Nanobody changes at the surface of UPF0235 protein ENJ46_01655

The target is UPF0235 protein ENJ46_01655 from Robiginitomaculaceae: MAMPANPKDSPLQKAWRTDKEGVLLRIYLTPKASMDKVGEVFEHPSGAVIKASVRALPDKGKANQAIIKLLSKEFRRPKTSLDLVSGMQSRVKTVRFNGNSTEIAKLFEKRFLSGGLV

The starting nanobody, numbered sequentially along its chain: QVQLQESGGGLVQAGGSLRLSCTYSGQSSSYPVMGWFRQAPGKERETVATIAESGLVTQYADAVKGRFTISRDNAKDTVYLEMNSLKPEDTAVYYCASRGYVVRGRGFPNWGQGTQVTVSS

Here is the predicted structure of the unmutated complex.
Amino acid sequence: MAMPANPKDSPLQKAWRTDKEGVLLRIYLTPKASMDKVGEVFEHPSGAVIKASVRALPDKGKANQAIIKLLSKEFRRPKTSLDLVSGMQSRVKTVRFNGNSTEIAKLFEKRFLSGGLV
Amino acid sequence: QVQLQESGGGLVQAGGSLRLSCTYSGQSSSYPVMGWFRQAPGKERETVATIAESGLVTQYADAVKGRFTISRDNAKDTVYLEMNSLKPEDTAVYYCASRGYVVRGRGFPNWGQGTQVTVSS
């Protein structure tokens, strides 16, 4: 068994990462907010996350359903192609966008990194 | 910490071509944006081109559009700058740089040592 670094020394995670089935996107979700919004990249202690907010109450099912709906609208992809794969009971969540990994990564880069030519 | 090393600079006649390379390495770091910058004597450092991790999202300074192409090969941890139709005003030290997801302070926190490109008329 590989000897991982202890939790305090774990490598910082990327805001998104590609795999064969699509792209995994890390979200920091604020429930019970004044608006449904996909924000910008934020450095969380565990690594980079996309800040997002939803009006839905913070109970496990409602906020989780709301973030899927919000991301589906933001990126114009079917809700059925998005899966919440971790963080069901946490503000830091991981959502899989199933589909062409290259196409999805390009969408995220344009949305979140396009202001980087300075 | 990210380490960046440029290569491929040199002397070339106007109208000629060069290909610069930059290898990058670092512990636990993400390199979602890589870039090439240049600084001519007596001038401020300027952006030449940037590229995102996918290799498909790029930006270029107006002065180099149509002549320079940035690319990256993530399997080799390398970013390239193909420079064609070179002009004497392209003479500069060219630097490779990287940044994370969030722009902080000065933009690009990690820089290579630079490689000289000299274009003679």
């Amino acid at each position: 068994m590989a000897m991982p670094a202890n939790p305090k020394d774990s490598p910082l995670q990327k805001a998104w990462r590609t795999d064969k089935e699509g792209v995994l996107l890390r979200i920091y979700l604020t429930p019970k907010a004044s608006m449904d919004k996909v924000g910008e990249v934020f450095e969380h202690p565990s690594g980079a996350v996309i800040k997002a907010s939803v009006r839905a109450l913070p109970d496990k099912g409602k906020a989780n359903q709301a973030i899927i709906k919000l991301l589906s609208k933001e990126f114009r992809r079917p809700k059925t192609s998005l899966d919440l794969v971790s963080g069901m009971q946490s503000r830091v969540k991981t959502v899989r966008f199933n589909g062409n990994s290259t196409e999805i990564a390009k969408l995220f880069e344009k949305r979140f990194l396009s202001g980087g030519l300075v | 910490q990210v380490q960046l090393q440029e290569s491929g600079g040199g002397l070339v006649q106007a109208g000629g071509s060069l290909r610069l390379s930059c290898t990058y390495s670092g512990q636990s770091s993400s390199y979602p944006v890589m870039g090439w910058f240049r600084q001519a004597p007596g001038k401020e450092r300027e952006t030449v081109a940037t590229i995102a991790e996918s290799g498909l999202v790029t930006q270029y300074a107006d002065a180099v559009k149509g002549r320079f192409t940035i690319s990256r090969d993530n399997a080799k941890d390398t970013v390239y700058l193909e420079m064609n139709s070179l002009k004497p005003e392209d003479t500069a030290v060219y630097y490779c740089a990287s940044r994370g997801y969030v722009v902080r302070g000065r933009g690009f926190p990690n820089w290579g040592q630079g490689t000289q490109v000299t274009v003679s008329s």

All structures and binding effects here are computed predictions, not laboratory measurements.

Q: The first mutant changes Ser54 to Thr in CDR2 and Gly107 to Glu in CDR3. Ser54 hydrogen-bonds to target Glu109, while Gly107 has no steady partner. What happens?

A: The modelled interface improves, and both changes are kept. Thr54 retains the hydrogen bonds and packs against target Ala105 and Glu109, although binder Arg104 loses its salt bridge to target Glu43. The added methyl may help, but Glu107 could also contribute.

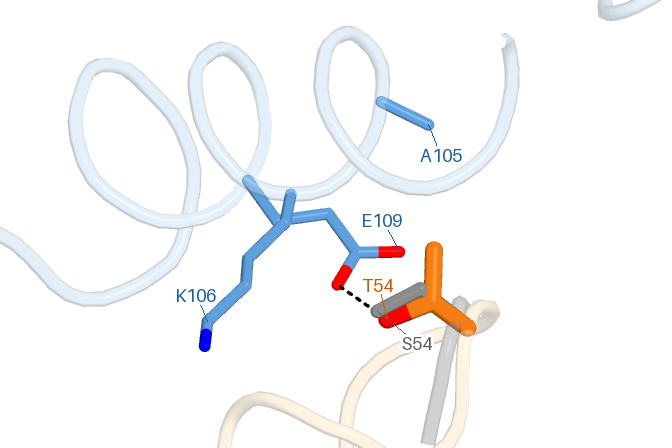
Ser54 to Thr beside target Ala105, Lys106 and Glu109, with the old side chain gray, the new one orange and target residues blue. These views use one predicted model apiece and draw its polar contacts as dashes; a bond that most other predictions lack is treated as absent in the text.

Q: Pro32 in CDR1 rests on target Leu113, and Thr54 on target Ala105 and Glu109. What about Pro32 to Glu with Thr54 to Ser?

A: This mutant is predicted to bind more weakly. The pose shifts, Glu32 meets target Lys14 instead, and Ser54 keeps only the hydrogen bonds. Lost nonpolar contact at either site could be responsible.

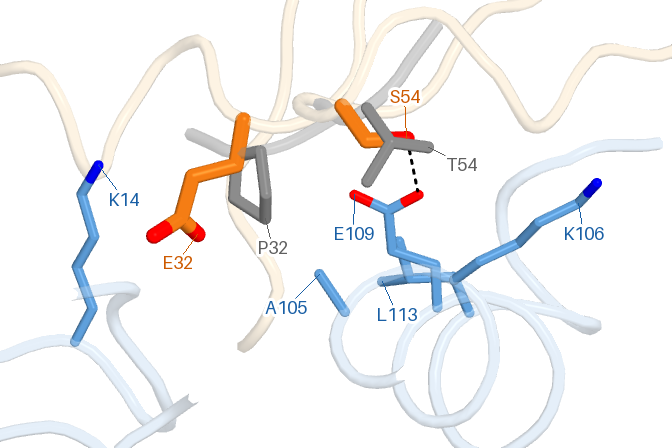
Pro32 to Glu and Thr54 to Ser, with target Lys14, Ala105, Glu109 and Leu113.

Q: Ser29 in CDR1 touches target Lys14. What does Ser29 to Phe do?

A: Predicted binding is about the same, so serine stays. The ring reaches target Leu12, while binder Pro32 leaves target Leu113, perhaps an even trade.

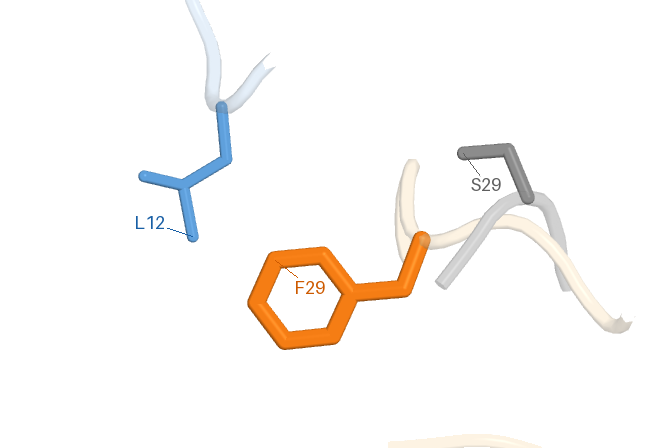
Ser29 to Phe near target Leu12, with the old binder laid onto the new pose.

Q: Ser29 still touches target Lys14, and Pro32 target Leu113. How do Ser29 to Tyr and Pro32 to Ile fare together?

A: The mutant is expected to be a stronger binder and becomes the best design so far. Tyr29 lies against target Leu12, Gln13 and Ala48, Ile32 keeps the leucine contact, and binder Tyr101 gains a hydrogen bond to the backbone of target Ala15. Broader packing plausibly helps, though neither change is tested alone.

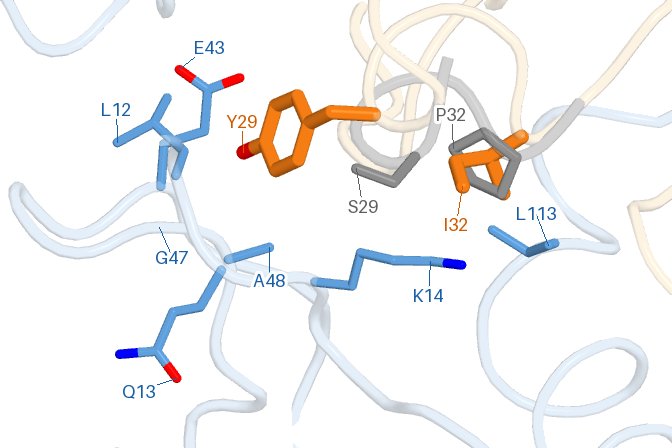
Ser29 to Tyr and Pro32 to Ile, with target Leu12, Gln13, Ala48 and Leu113.

Q: In CDR2, Thr50 contacts target Leu117 and Ala52 contacts target Glu109. What follows from Thr50 to Phe with Ala52 to Asn?

A: The modelled interface deteriorates sharply, and no reliable pose emerges. The larger side chains may not fit, but there are no contacts to confirm this.

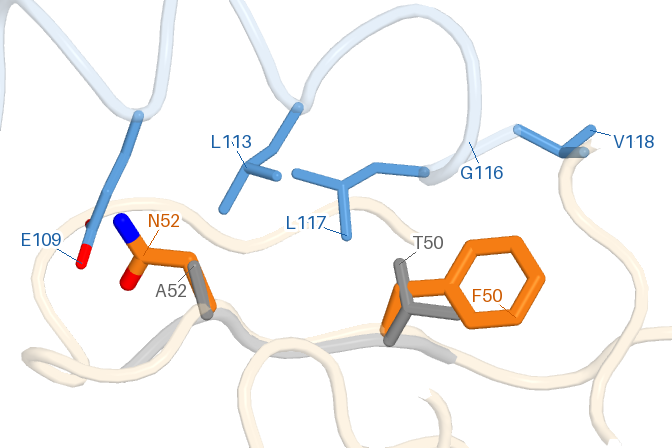
Thr50 to Phe and Ala52 to Asn, laid onto the earlier pose near target Glu109 and Leu117.

Q: Gln59 in CDR2 leans on target Leu117. Does Gln59 to Asn matter?

A: Expected binding hardly moves, and glutamine stays. The shorter amide still reaches that leucine, which may suffice even though binder Thr50 loses touch with it.

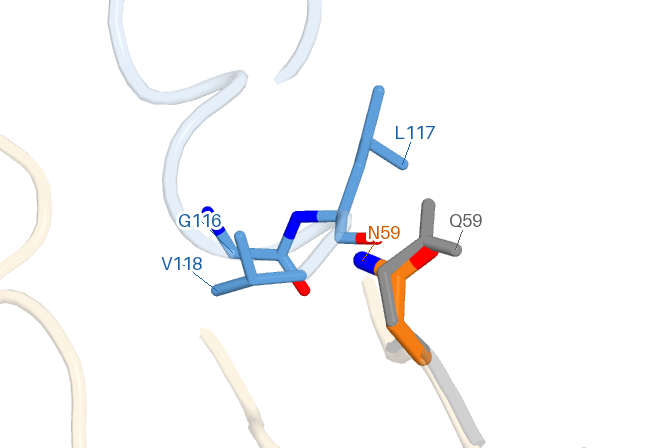
Gln59 to Asn beside target Gly116, Leu117 and Val118.

Q: Ser28 in CDR1 grazes target Lys14. Tyr101 in CDR3 sits among target Lys14, Ala15, Trp16, Val41 and Ala48, hydrogen-bonding to the Ala15 backbone. What about Ser28 to Tyr with Tyr101 to Leu?

A: The mutant is predicted to bind far more weakly. Tyr28 only brushes target Leu12, and Leu101 contacts target Val41 and Leu113 without the hydrogen bond. Losing the ring at 101 is the likelier cause, though the changes are not separated.

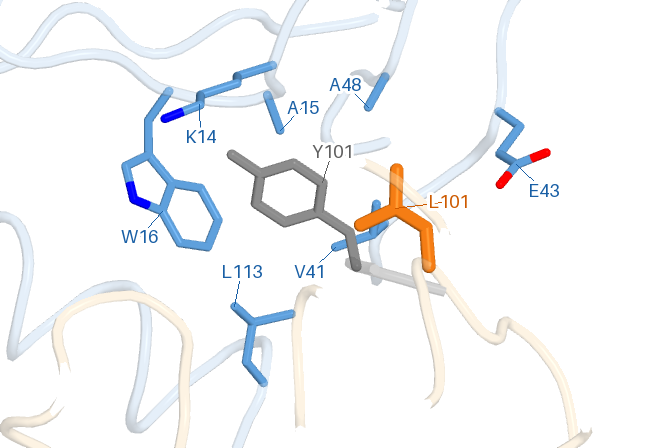
Tyr101 to Leu among target Lys14, Ala15, Trp16, Val41 and Leu113.

Q: Tyr29 lies against target Leu12, Gln13 and Ala48. What happens when Tyr29 to Phe removes its hydroxyl?

A: A much weaker binder is expected, with no dependable pose. Phenylalanine also brought no gain over serine earlier, so the hydroxyl appears important, although the contacts do not show why.

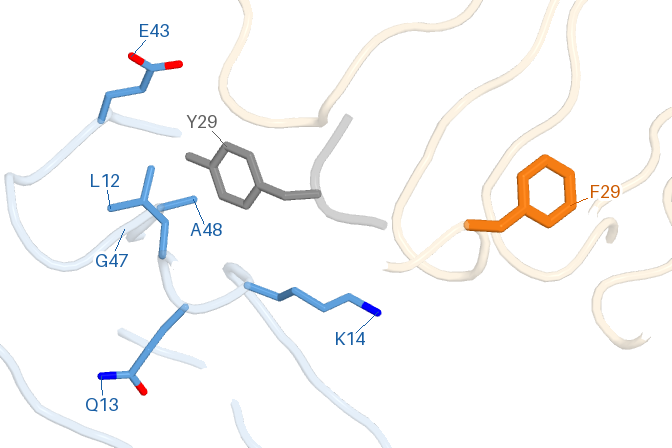
Tyr29 to Phe, laid onto the earlier pose near target Leu12, Gln13 and Ala48.

Q: Thr54 touches target Ala105 and hydrogen-bonds to target Glu109. How does Thr54 to Tyr fare?

A: The modelled interface deteriorates greatly. Tyr54 adds contacts with target Thr102 and Lys106, but keeps only the backbone hydrogen bond to Glu109. The pose shifts, and binder Tyr29 and Ile32 lose contacts, suggesting that bulk here disturbs CDR1's fit.

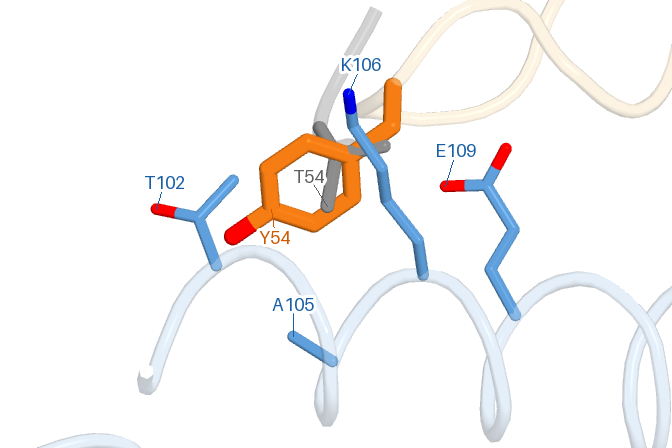
Thr54 to Tyr beside target Thr102, Ala105, Lys106 and Glu109.

Q: With Tyr29 on target Leu12, Gln13 and Ala48, and Thr54 bonded to target Glu109, what do Tyr29 to Phe and Thr54 to Pro do together?

A: Predicted binding is far weaker, and the binder cannot be placed reliably. Proline lacks both a hydroxyl and a backbone NH, but Phe29 alone already does great harm, so proline's share is unknown.

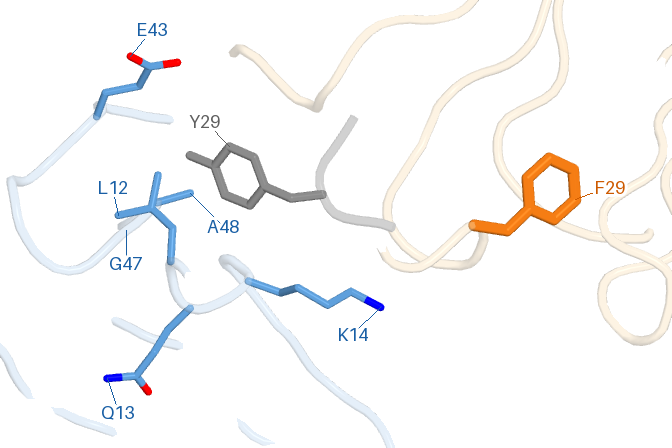
Tyr29 to Phe in the double mutant, laid onto the earlier pose near target Leu12, Gln13 and Ala48.

Q: Tyr101 bonds to the backbone of target Ala15 and packs beside target Lys14, Trp16 and Val41. What about Tyr101 to Lys?

A: This is expected to be a much weaker binder, and its pose is uncertain. A flexible, positive side chain probably suits neither the nonpolar surfaces nor the neighbouring target lysine.

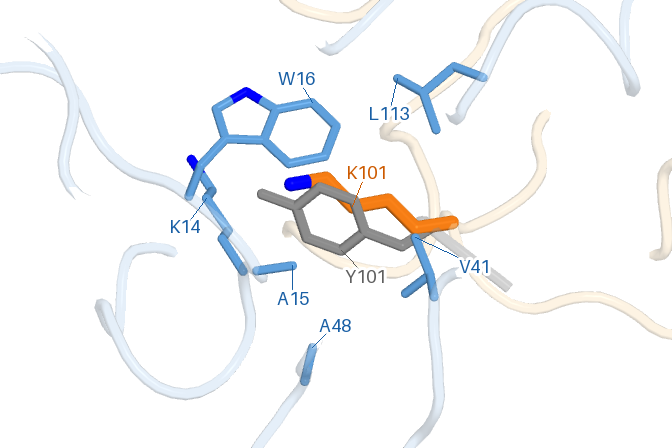
Tyr101 to Lys with target Lys14, Ala15, Trp16 and Val41.

Q: Starting from those same tyrosine contacts, what does Tyr101 to His do?

A: The mutant is predicted to bind more tightly and becomes the best design so far. His101 keeps the hydrogen bond and packs against target Lys14, Ala15, Trp16 and Leu113. As the pose shifts, binder Arg104 regains its salt bridge to target Glu43, Ile32 moves to target Lys14, and Tyr29 leaves target Leu12 and Ala48. A smaller ring that still donates a hydrogen bond may let CDR3 settle better.

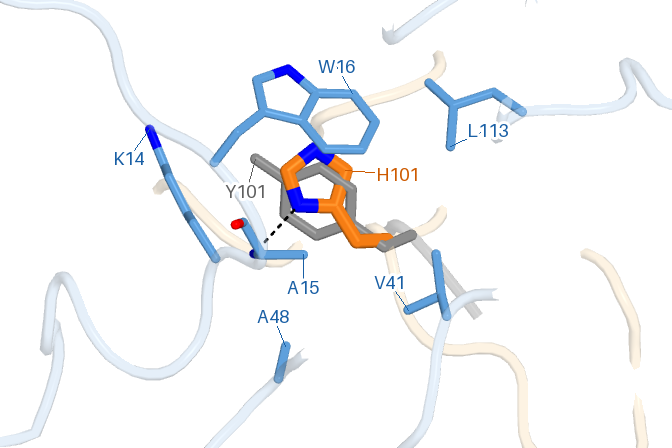
Tyr101 to His with target Lys14, Ala15, Trp16 and Leu113.

Q: Tyr31 in CDR1 makes no lasting contact with the target. What comes of Tyr31 to Phe?

A: The modelled interface improves, and the change is carried forward. Phe31 has no steady partner either, so the contacts do not explain the gain.

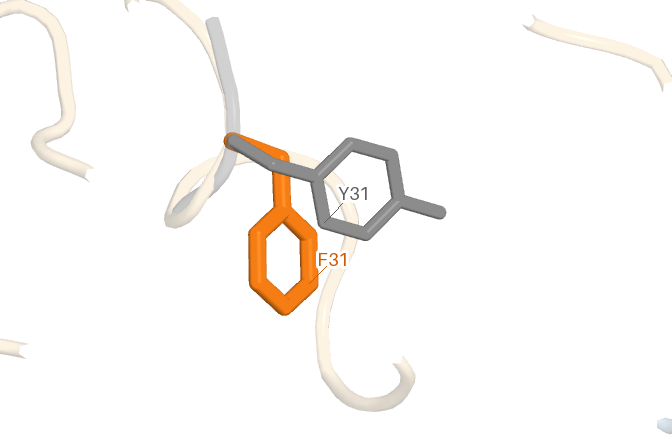
Tyr31 to Phe, with no target residue close enough to draw.

Q: In CDR2, Thr50 now just grazes target Leu117, and Ile51 has no regular target contact. How do Thr50 to Arg and Ile51 to Phe fare?

A: The mutant is predicted to bind far more weakly, with no trustworthy pose. Extra bulk might distort the base of CDR2, but either change could be responsible.

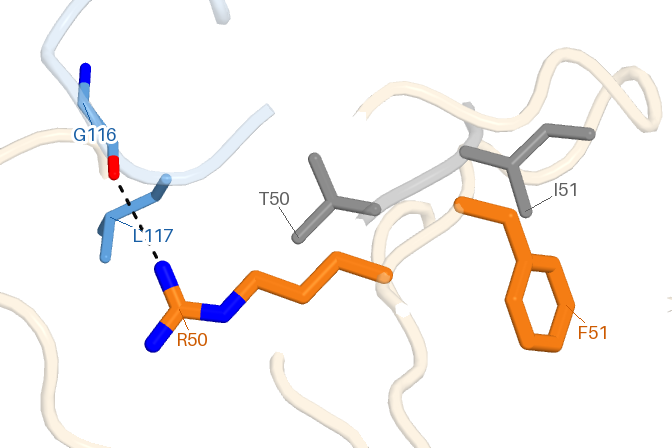
Thr50 to Arg and Ile51 to Phe near target Gly116 and Leu117.

Q: Ile51 has no steady partner on the target. What does Ile51 to Asn do alone?

A: The modelled interface deteriorates markedly. Asn51 only skims target Leu117, the pose shifts, and binder Gln27 and Ser28 lose their hold on target Asp9. Isoleucine may support the nanobody's own core in a way that a polar residue cannot.

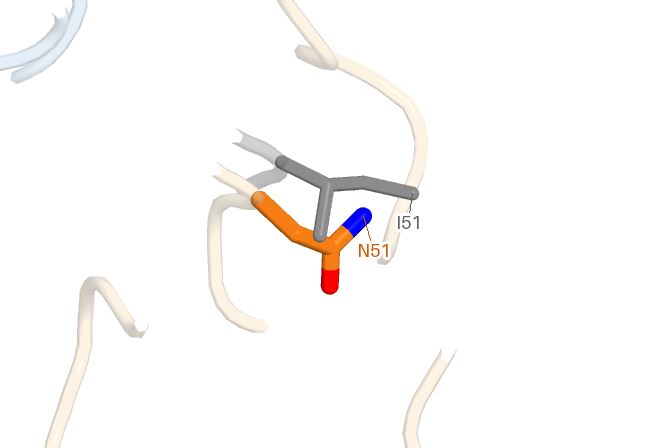
Ile51 to Asn, with no target residue near enough to show.

Q: Tyr29 now contacts target Asp9, Gln13 and Lys14, while His101 bonds to the backbone of target Ala15. What about Tyr29 to Ser with His101 to Phe?

A: A weaker binder is expected. Ser29 touches only target Gln13. Phe101 packs against target Lys14, Ala15, Trp16 and Ala48 but lacks the hydrogen bond. Either loss could account for the decline.

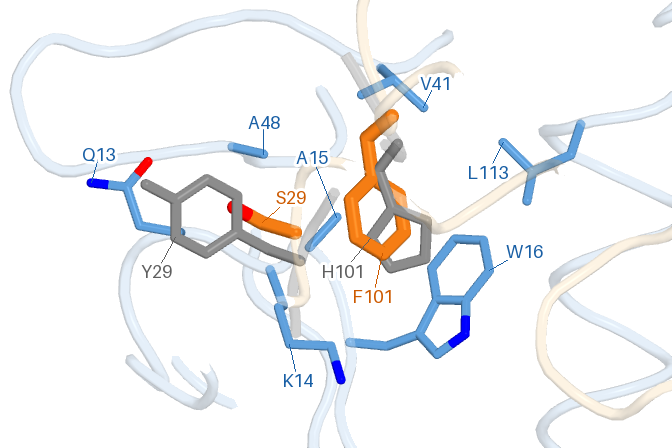
Tyr29 to Ser and His101 to Phe, with target Gln13, Lys14, Ala15 and Trp16.

The best design overall carries Ser29 to Tyr, Tyr31 to Phe, Pro32 to Ile, Ser54 to Thr, Tyr101 to His and Gly107 to Glu. It is predicted to bind far more tightly than the start, with a confidently modelled interface.

Its sequence: QVQLQESGGGLVQAGGSLRLSCTYSGQSYSFIVMGWFRQAPGKERETVATIAETGLVTQYADAVKGRFTISRDNAKDTVYLEMNSLKPEDTAVYYCASRGHVVRGREFPNWGQGTQVTVSS

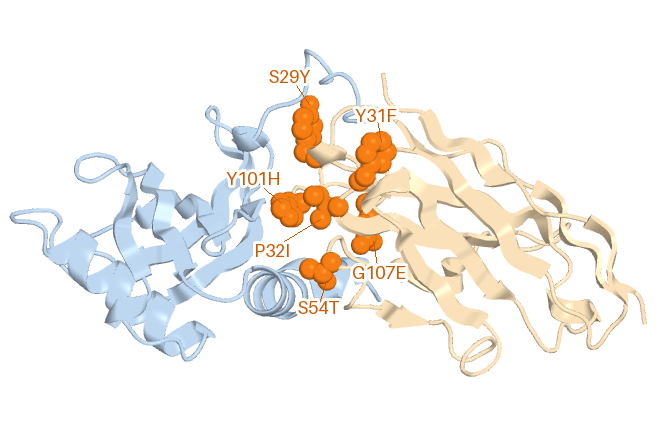
The final complex, with the target pale blue, the binder pale orange and the changed side chains as orange spheres.

The predictions favor a hydrogen-bonding ring at binder position 101, histidine ahead of tyrosine, against target Lys14, Ala15 and Trp16. They favor tyrosine at 29, beside target Asp9, Gln13 and Lys14, together with isoleucine at 32 and phenylalanine at 31. At 54 they prefer a small hydroxyl side chain, probably threonine, facing target Glu109. Salt bridges from binder Glu53 to target Lys14 and from binder Arg104 to target Glu43 support these contacts.

The predictions disfavor lysine at 101, tyrosine at 54, asparagine at 51 and phenylalanine in place of Tyr29. Leucine at 101 and larger residues at 50 to 52 also look risky, though that evidence comes only from paired changes.